A phenylalanine sits among valines and leucines on the β-strands of the target, an AsnC family transcriptional regulator from Gammaproteobacteria. Together with neighboring loops, these strands form the site for a helical minibinder of 93 residues. All structures here, and every rise or fall in binding, come from computation and have not been checked by experiment.

Target sequence: MSGVSAVVLIKAETGLVNELAQQLARLPGVTEVFSVAGRYDLVALVRVRENEDLAEVISHQIRKLEGVIGTETLIAFRVYTKEQLAAVVDVD

Starting binder: SDSEEERSTYIEFAKAILAYLLEEYKDDPELAELAQEALDAAEEIEEEPSEEAVERLFALLVELAEELEGGVPPDDTLVAILRILARRIREAS

Backbone model:
Amino acid sequence: MSGVSAVVLIKAETGLVNELAQQLARLPGVTEVFSVAGRYDLVALVRVRENEDLAEVISHQIRKLEGVIGTETLIAFRVYTKEQLAAVVDVD
Amino acid sequence: SDSEEERSTYIEFAKAILAYLLEEYKDDPELAELAQEALDAAEEIEEEPSEEAVERLFALLVELAEELEGGVPPDDTLVAILRILARRIREAS
């Protein structure tokens, strides 16, 4: 039922972006890698089974790759919808 | 199905960005409202897929990208990934 989905934003050294993208794509749990513009150079889409901290472990493995200058990891936490909150409130 | 599973995966990635936007841009009520509406649409699709909800999510992600692109400074990284995710969600639907 569950897994952890994360979007990892990666800033890379000039000249290493393409090689870094290929290395990222080989990491377990990395499903796609995009070359982007702006503050970051690459975006990695990561999905792992619900073992604690697998997304965080992947982020640490990413940071050790040559050419990684910085990363930011976005993880969807459980977010209750209005429907889910209404059901919880109705439990008296 | 492979298509429904693929859509669900891209929606989860979109929700990660939407949660970030709600927190990072909490002092921008227009952007925060769009992000909340997109999150609501994403969760509606996860509960009961419909073409209407998918098209609404697509439009909201595109509008968010446009708002971020027009910002000062523009957030080009988020613009790019929001547009990619919007297309992937619609294509998988």

The binder presents mainly helices 1 and 4 to this site. Each step makes substitutions in the working design, the best binder so far, which is initially the starting sequence.

## Step 1: F13M+E33R

Problem: Is the F13M+E33R variant predicted to bind more strongly or more weakly than the working design?

Solution: Far more weakly. Binder F13, on helix 1, rests against target S5, A6, V7, L45 and V46, while binder E33, on helix 2, has no stable partner. Methionine keeps position 13 hydrophobic and arginine reverses the charge at 33. The variant cannot be placed reliably on the target, and neither substitution can be singled out.

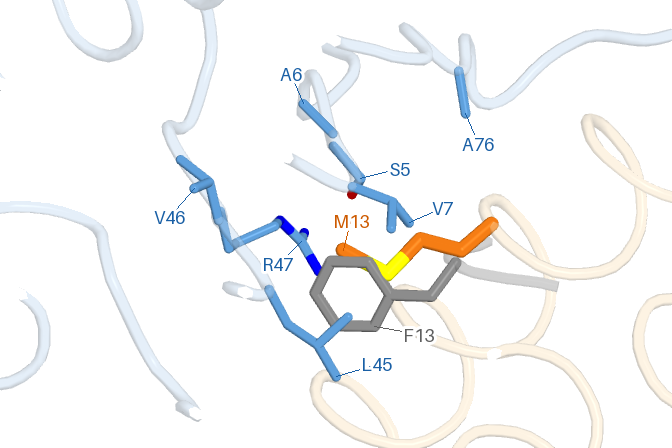
F13M near target S5, V7, L45 and V46, with the old side chain gray, the new one orange and target residues blue. Dashes in these pictures mark polar contacts in a single prediction; the description keeps to bonds found in a majority of the models.

## Step 2: Y10N+I17W

Problem: Is any binding penalty expected from Y10N+I17W?

Solution: Yes, a large one. On helix 1, binder Y10 hydrogen-bonds to target E32, and binder I17 grazes target V7 and L74. No dependable complex emerges for the variant. Asparagine may fall short of the glutamate, or tryptophan may crowd the sheet.

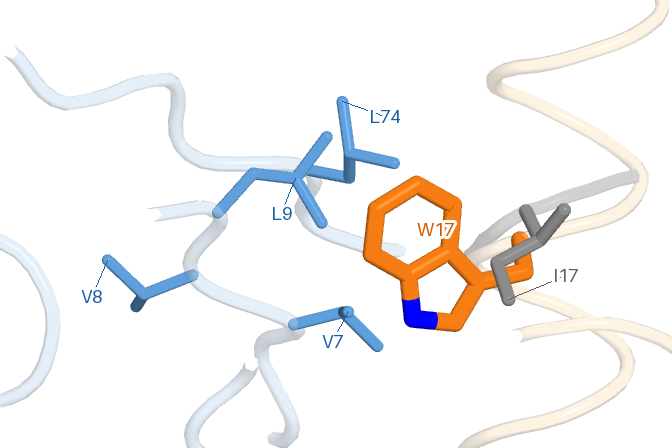
I17W overlaid on the earlier pose, beside target V7 and L74.

## Step 3: Y20M+L85N

Problem: Would Y20M+L85N count as affinity-maturing in the predictions?

Solution: No, it erodes predicted affinity sharply. Binder Y20, on helix 1, leans on target L74, and binder L85, on helix 4, brushes target L45. The variant's placement is uncertain. Losing the ring could matter, as could putting a polar amide where leucine probably supports the binder's core.

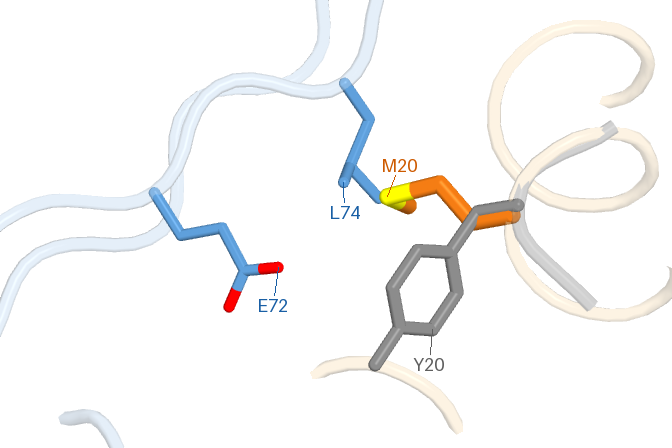
Y20M overlaid on the earlier pose, near target E72 and L74.

## Step 4: Y20W+D76H

Problem: Is Y20W+D76H modelled as a stronger or weaker binder than the working design?

Solution: Weaker. Binder W20 stays against target L74 and adds a hydrogen bond to E72. Binder H76, on helix 4, skims target A37 and G38 as the aspartate did. Elsewhere, binder E12 settles against target S5, while binder R88 leaves target F34. A new hydrogen bond does not guarantee a net gain.

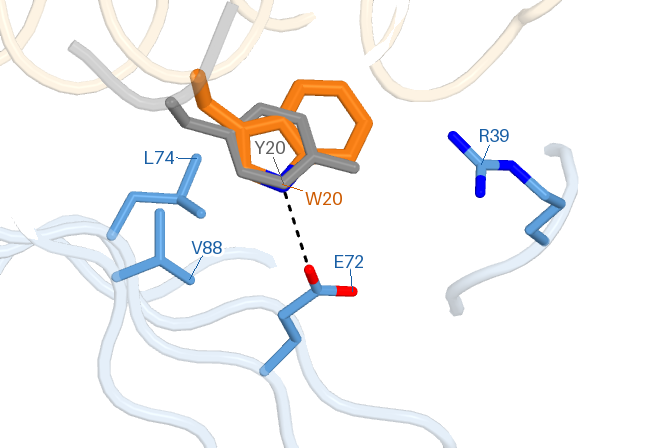
Y20W among target R39, E72 and L74.

## Step 5: D76E+I81V

Problem: Does D76E+I81V carry a predicted binding penalty?

Solution: None; it brings a bonus. Binder E76 remains at the fringe of target A37 and G38. On helix 4, binder V81 keeps the isoleucine's contact with target V43 but loses F34, as does binder R88. The contacts do not explain the gain, though glutamate generally suits a helix and a smaller side chain might seat more easily. Both substitutions enter the working design.

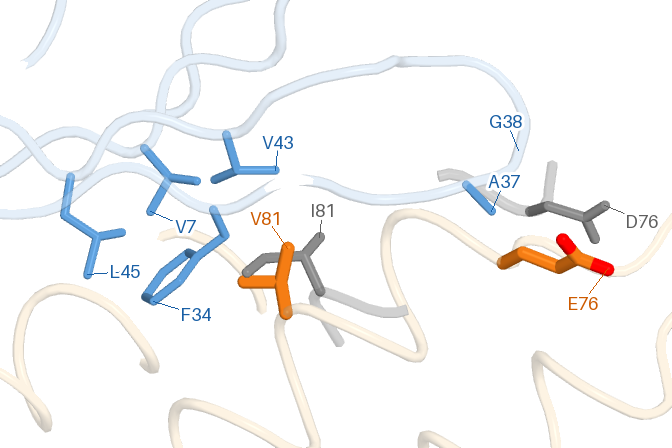
I81V and D76E with target F34, A37, G38 and V43.

## Step 6: E5W+Y10F

Problem: Would E5W+Y10F be expected to mature affinity?

Solution: No, predicted affinity drops steeply. On helix 1, binder E5 lies against target M1, whereas W5 only grazes target R47. Binder F10 still covers target E32 and L45 but lacks the hydroxyl that bonded to E32. Either loss may outweigh a new hydrogen bond from binder T9 to target R47.

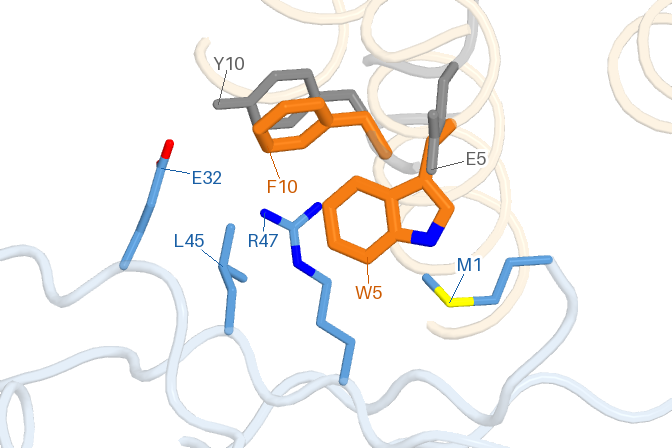
Y10F and E5W with target M1, E32, L45 and R47.

## Step 7: Y10W+E43L

Problem: Does Y10W+E43L give a stronger or weaker predicted binder?

Solution: A much weaker one. Binder W10 retains packing with target E32 and L45, but the hydrogen bond to E32 disappears again. Binder position 43, on helix 2, has no lasting target contact before or after. The pattern suggests that tyrosine's hydroxyl matters, although position 10 never changes alone.

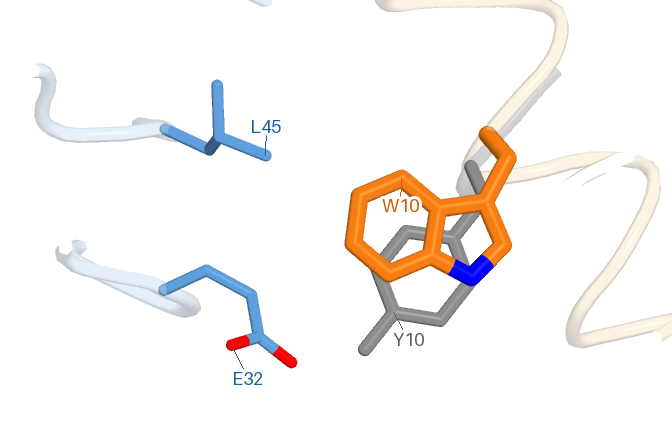
Y10W beside target E32 and L45.

## Step 8: F13V+L39V

Problem: Is there a computed binding penalty for F13V+L39V?

Solution: Yes, a heavy one. Binder F13 spans the sheet from target S5 to V46, while binder L39, on helix 2, makes no consistent target contact at this stage. The variant finds no trustworthy position. Valine may be too short to fill the space at 13, and both valines are poorer helix formers.

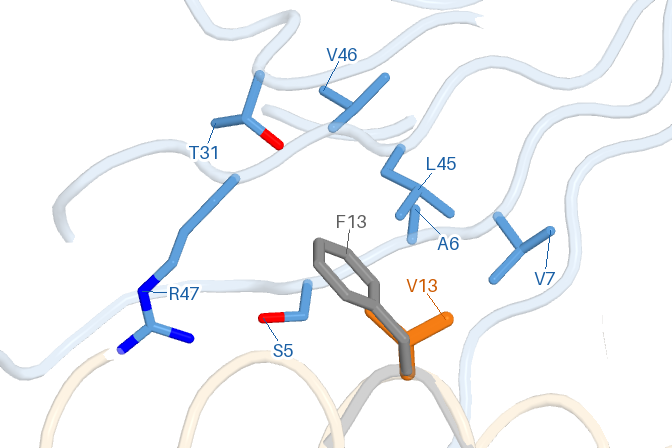
F13V overlaid on the earlier pose, facing target S5, V7, L45 and V46.

## Step 9: A16L+L78R

Problem: Do the predictions make A16L+L78R an affinity-maturing change?

Solution: No, they show a severe decline. Binder A16, on helix 1, nestles against target L74, I75 and A76; leucine meets S5 and I75 instead, and the binder shifts. On helix 4, arginine at 78 loses the leucine's light touch on target L9 and R39. Binder T9 gains a hydrogen bond to target R47, but the shift suggests that position 16 has little spare room.

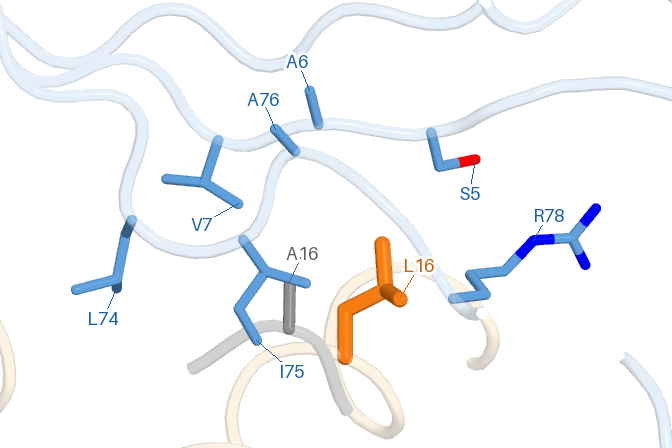
A16L with target S5, L74, I75 and A76.

## Step 10: T9P+D75N

Problem: Should T9P+D75N bind more strongly or more weakly, according to the modelling?

Solution: Much more weakly. Binder T9 only brushes target R47, while binder D75, in a loop, forms a salt bridge with target R39. The variant's complex is too uncertain to interpret. Proline may disrupt helix 1, and asparagine removes the charge that complements R39.

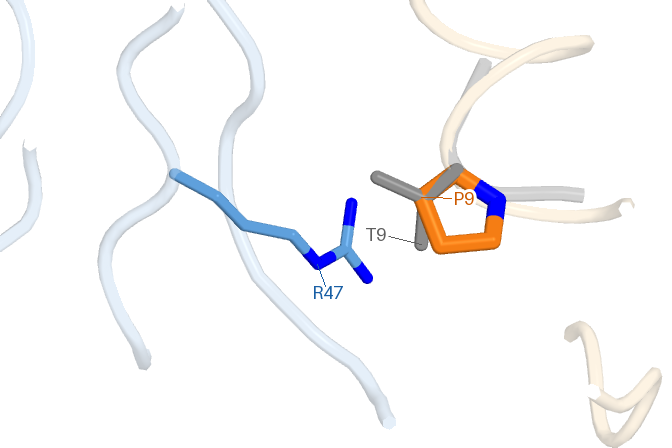
T9P overlaid on the earlier pose, near target R47.

## Step 11: E5Q+V81M

Problem: Is E5Q+V81M expected to cost any binding?

Solution: Yes, a great deal. The binder adopts a different pose: position 81 leaves target V43 for P28, L54 and I58, and position 5 leaves target M1 to graze E66. Methionine may be too long for the original seat, though the lost charge at 5 could contribute.

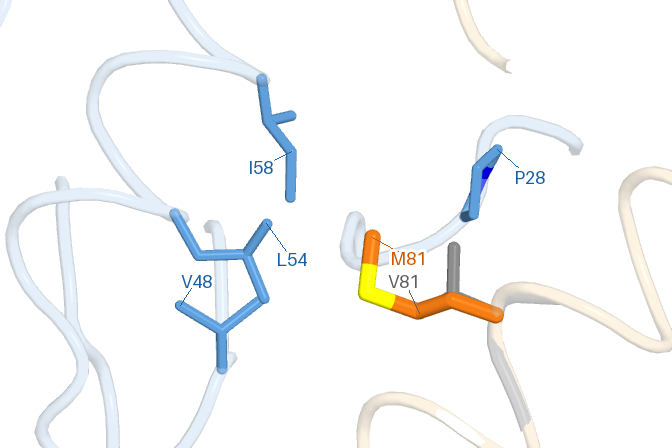
V81M with the old binder overlaid on the new pose, near target P28, L54 and I58.

## Step 12: L39Y+A80D

Problem: Would L39Y+A80D mature the computed affinity?

Solution: No, it erodes it badly. Binder A80, on helix 4, sits against target V36, while binder L39 has no regular partner. No credible arrangement is found for the variant. Pressing a charged aspartate against valine is a plausible cause, since it would shed water without compensation.

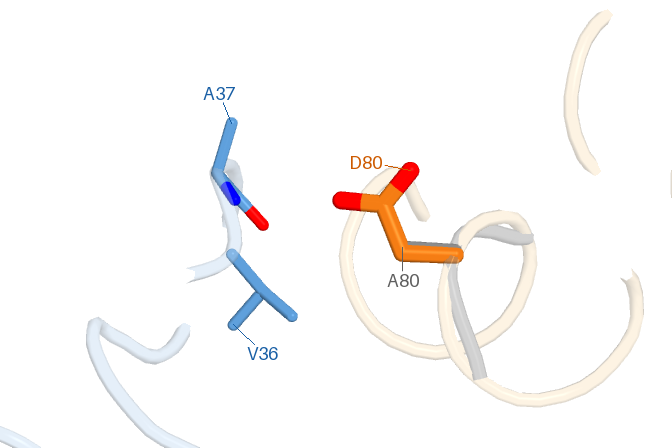
A80D overlaid on the earlier pose, beside target V36 and A37.

## Step 13: F13V+I17V

Problem: Is F13V+I17V predicted to be stronger or weaker than the working design?

Solution: Far weaker. Binder F13 and I17, a helical turn apart, both touch target V7, and shrinking them together leaves the binding mode unresolved. F13V is shared with step 8, which makes it the likelier culprit.

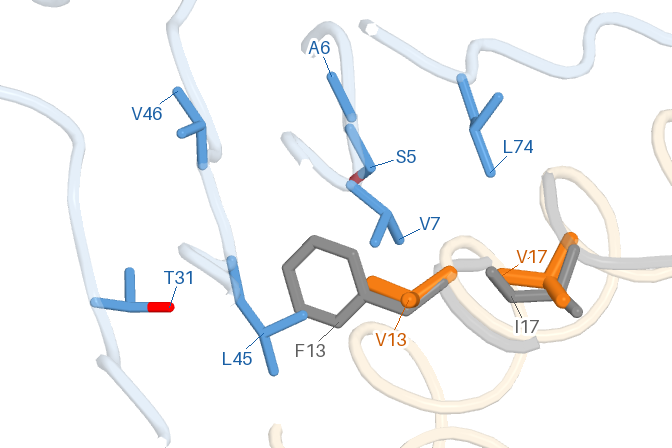
F13V and I17V overlaid on the earlier pose, near target V7, L45 and L74.

## Step 14: F13M+E43Q

Problem: Does the modelling assign a binding penalty to F13M+E43Q?

Solution: None; it assigns a bonus. Binder M13 gives up target A6 but keeps S5, V7, L45 and V46, and binder Q43, like the glutamate, has no stable partner. Binder Y20 gains a hydrogen bond and binder E24 a salt bridge, both to target R39, while binder E76 closes on target A37.

Methionine seems to offer the reach that valine lacks, though the credit cannot be divided. Its failure in step 1 may reflect E33R or the earlier background. Both substitutions are carried forward.

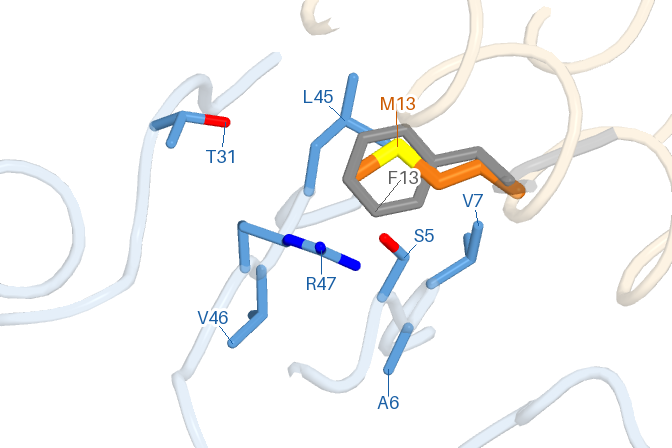
F13M against target S5, V7, L45 and V46.

## Step 15: Y20V+E76T

Problem: Is Y20V+E76T an affinity-maturing change, as computed?

Solution: No, predicted affinity falls a long way. Binder V20 keeps target L74 but loses tyrosine's packing with E72 and hydrogen bond to R39. Binder T76 trades packing on target A37 for a bond to its backbone, and still bonds to G38. The losses at 20 seem the likelier explanation.

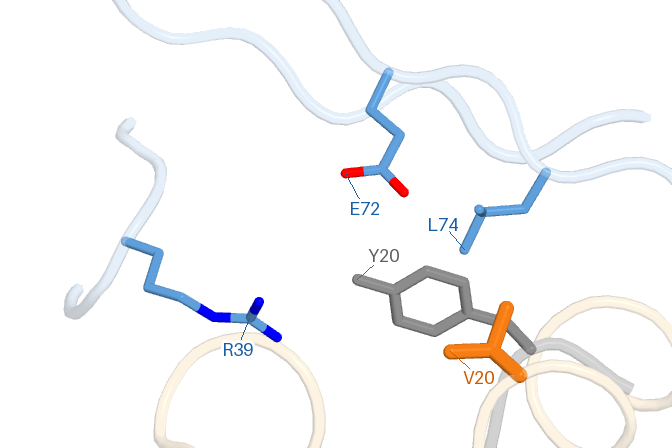
Y20V with target R39, E72 and L74.

## Step 16: E12K+I17Q

Problem: Does E12K+I17Q strengthen or weaken predicted binding?

Solution: It weakens it greatly. Binder E12, on helix 1, hydrogen-bonds to target S5 and pairs with R47, while binder I17 rests on target V7. The variant has no reliable docking position. Lysine would face a like charge and glutamine a hydrophobic surface, so either could be responsible.

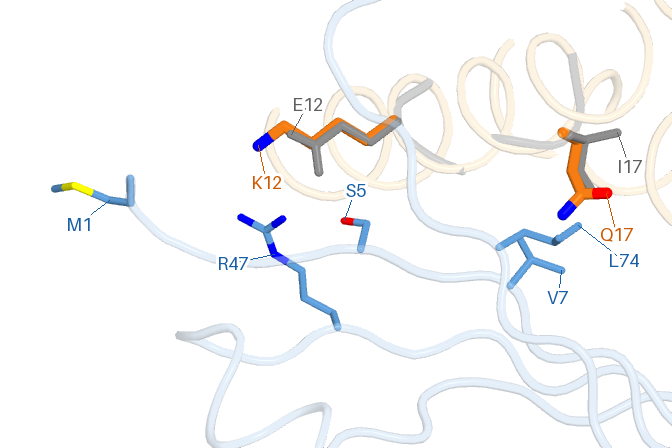
E12K and I17Q overlaid on the earlier pose, near target S5, V7 and R47.

## Step 17: L39F+D40V

Problem: Is any binding penalty predicted for L39F+D40V?

Solution: None, and no bonus either. On helix 2, binder position 39 moves from target V79, which it now touches, to Y80 and L85. Position 40 goes from grazing target T81 to lying against K82. Binder A32 and Q36 also reach target V89, and Q36 meets L85. Extra contact with this tail apparently adds little, and the working design stays unchanged.

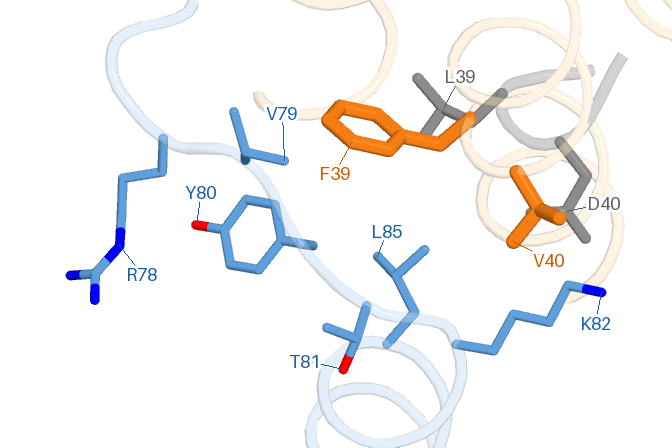
L39F and D40V along target V79, Y80, K82 and L85.

## Step 18: I17V+I84V

Problem: Would I17V+I84V be expected to mature affinity?

Solution: Yes, predicted affinity improves. Binder V17 still meets target V7, and binder V84, on helix 4, still meets target F34. The unchanged partners do not explain the gain, though trimming each side chain by one carbon may ease the fit. The result also points toward F13V as the trouble in step 13. Both substitutions join the working design.

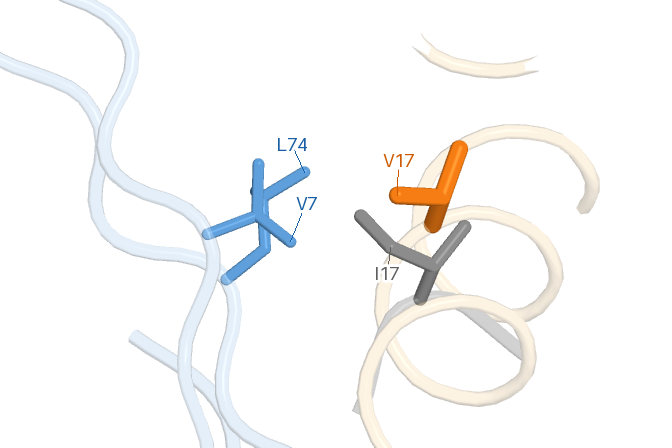
I17V beside target V7 and L74.

## Step 19: E5I+A80Y

Problem: Is E5I+A80Y a stronger or weaker binder in the predictions?

Solution: Far weaker. Binder E5 now hydrogen-bonds to the backbone of target M1, and binder A80 fits against target V36. The variant cannot be positioned with confidence. Isoleucine's side chain cannot make that bond, and tyrosine may be too bulky for the space at 80.

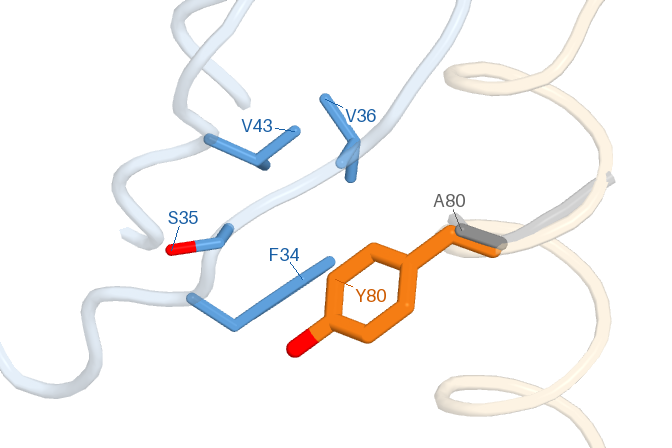
A80Y overlaid on the earlier pose, near target F34, V36 and V43.

## What the target wants

The best design comes from step 18 and carries F13M+I17V+E43Q+D76E+I81V+I84V. It is predicted to bind far better than the start, with a confidently modelled interface.

Final binder: SDSEEERSTYIEMAKAVLAYLLEEYKDDPELAELAQEALDAAQEIEEEPSEEAVERLFALLVELAEELEGGVPPDETLVAVLRVLARRIREAS

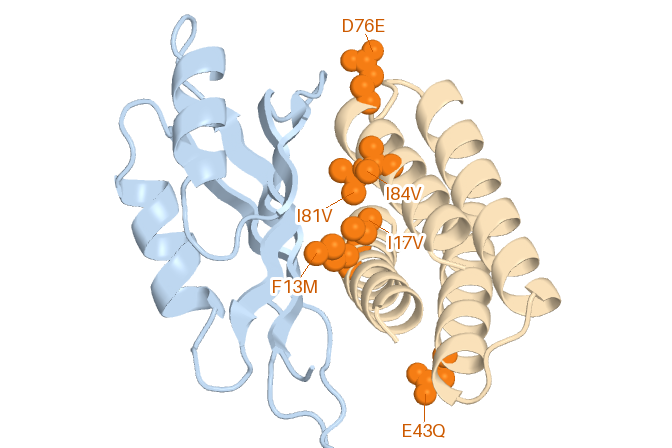
The final complex, with the target pale blue, the binder pale orange and side chains that differ from the start as orange spheres.

The predictions favor modest hydrophobic side chains across the target's sheet. On binder helix 1, that means a long one such as M13 over target V7, L45 and V46, a small A16 against L74 through A76, and V17 on V7. On helix 4, it means A80 on target V36, V81 on F34 and V43, and V84 on F34.

Around this center, they favor complementary polar groups. Binder E12 pairs with target R47, binder R88 with target E32, and binder Y20, E24 and D75 with target R39. Binder E5 bonds to the backbone of target M1, while binder E76 and T77, never replaced in T77's case, grip the backbone of the loop from target A37 to Y40. Tyrosine also looks worth keeping at binder position 10, although its bond to E32 is not evident in the final model.

The predictions disfavor added bulk at binder positions 16, 17, 80 and 81, a short side chain at 13, polar groups against the target's valines, proline in helix 1, and loss of the acids facing its arginines. Since every step pairs substitutions, each of these preferences remains an inference.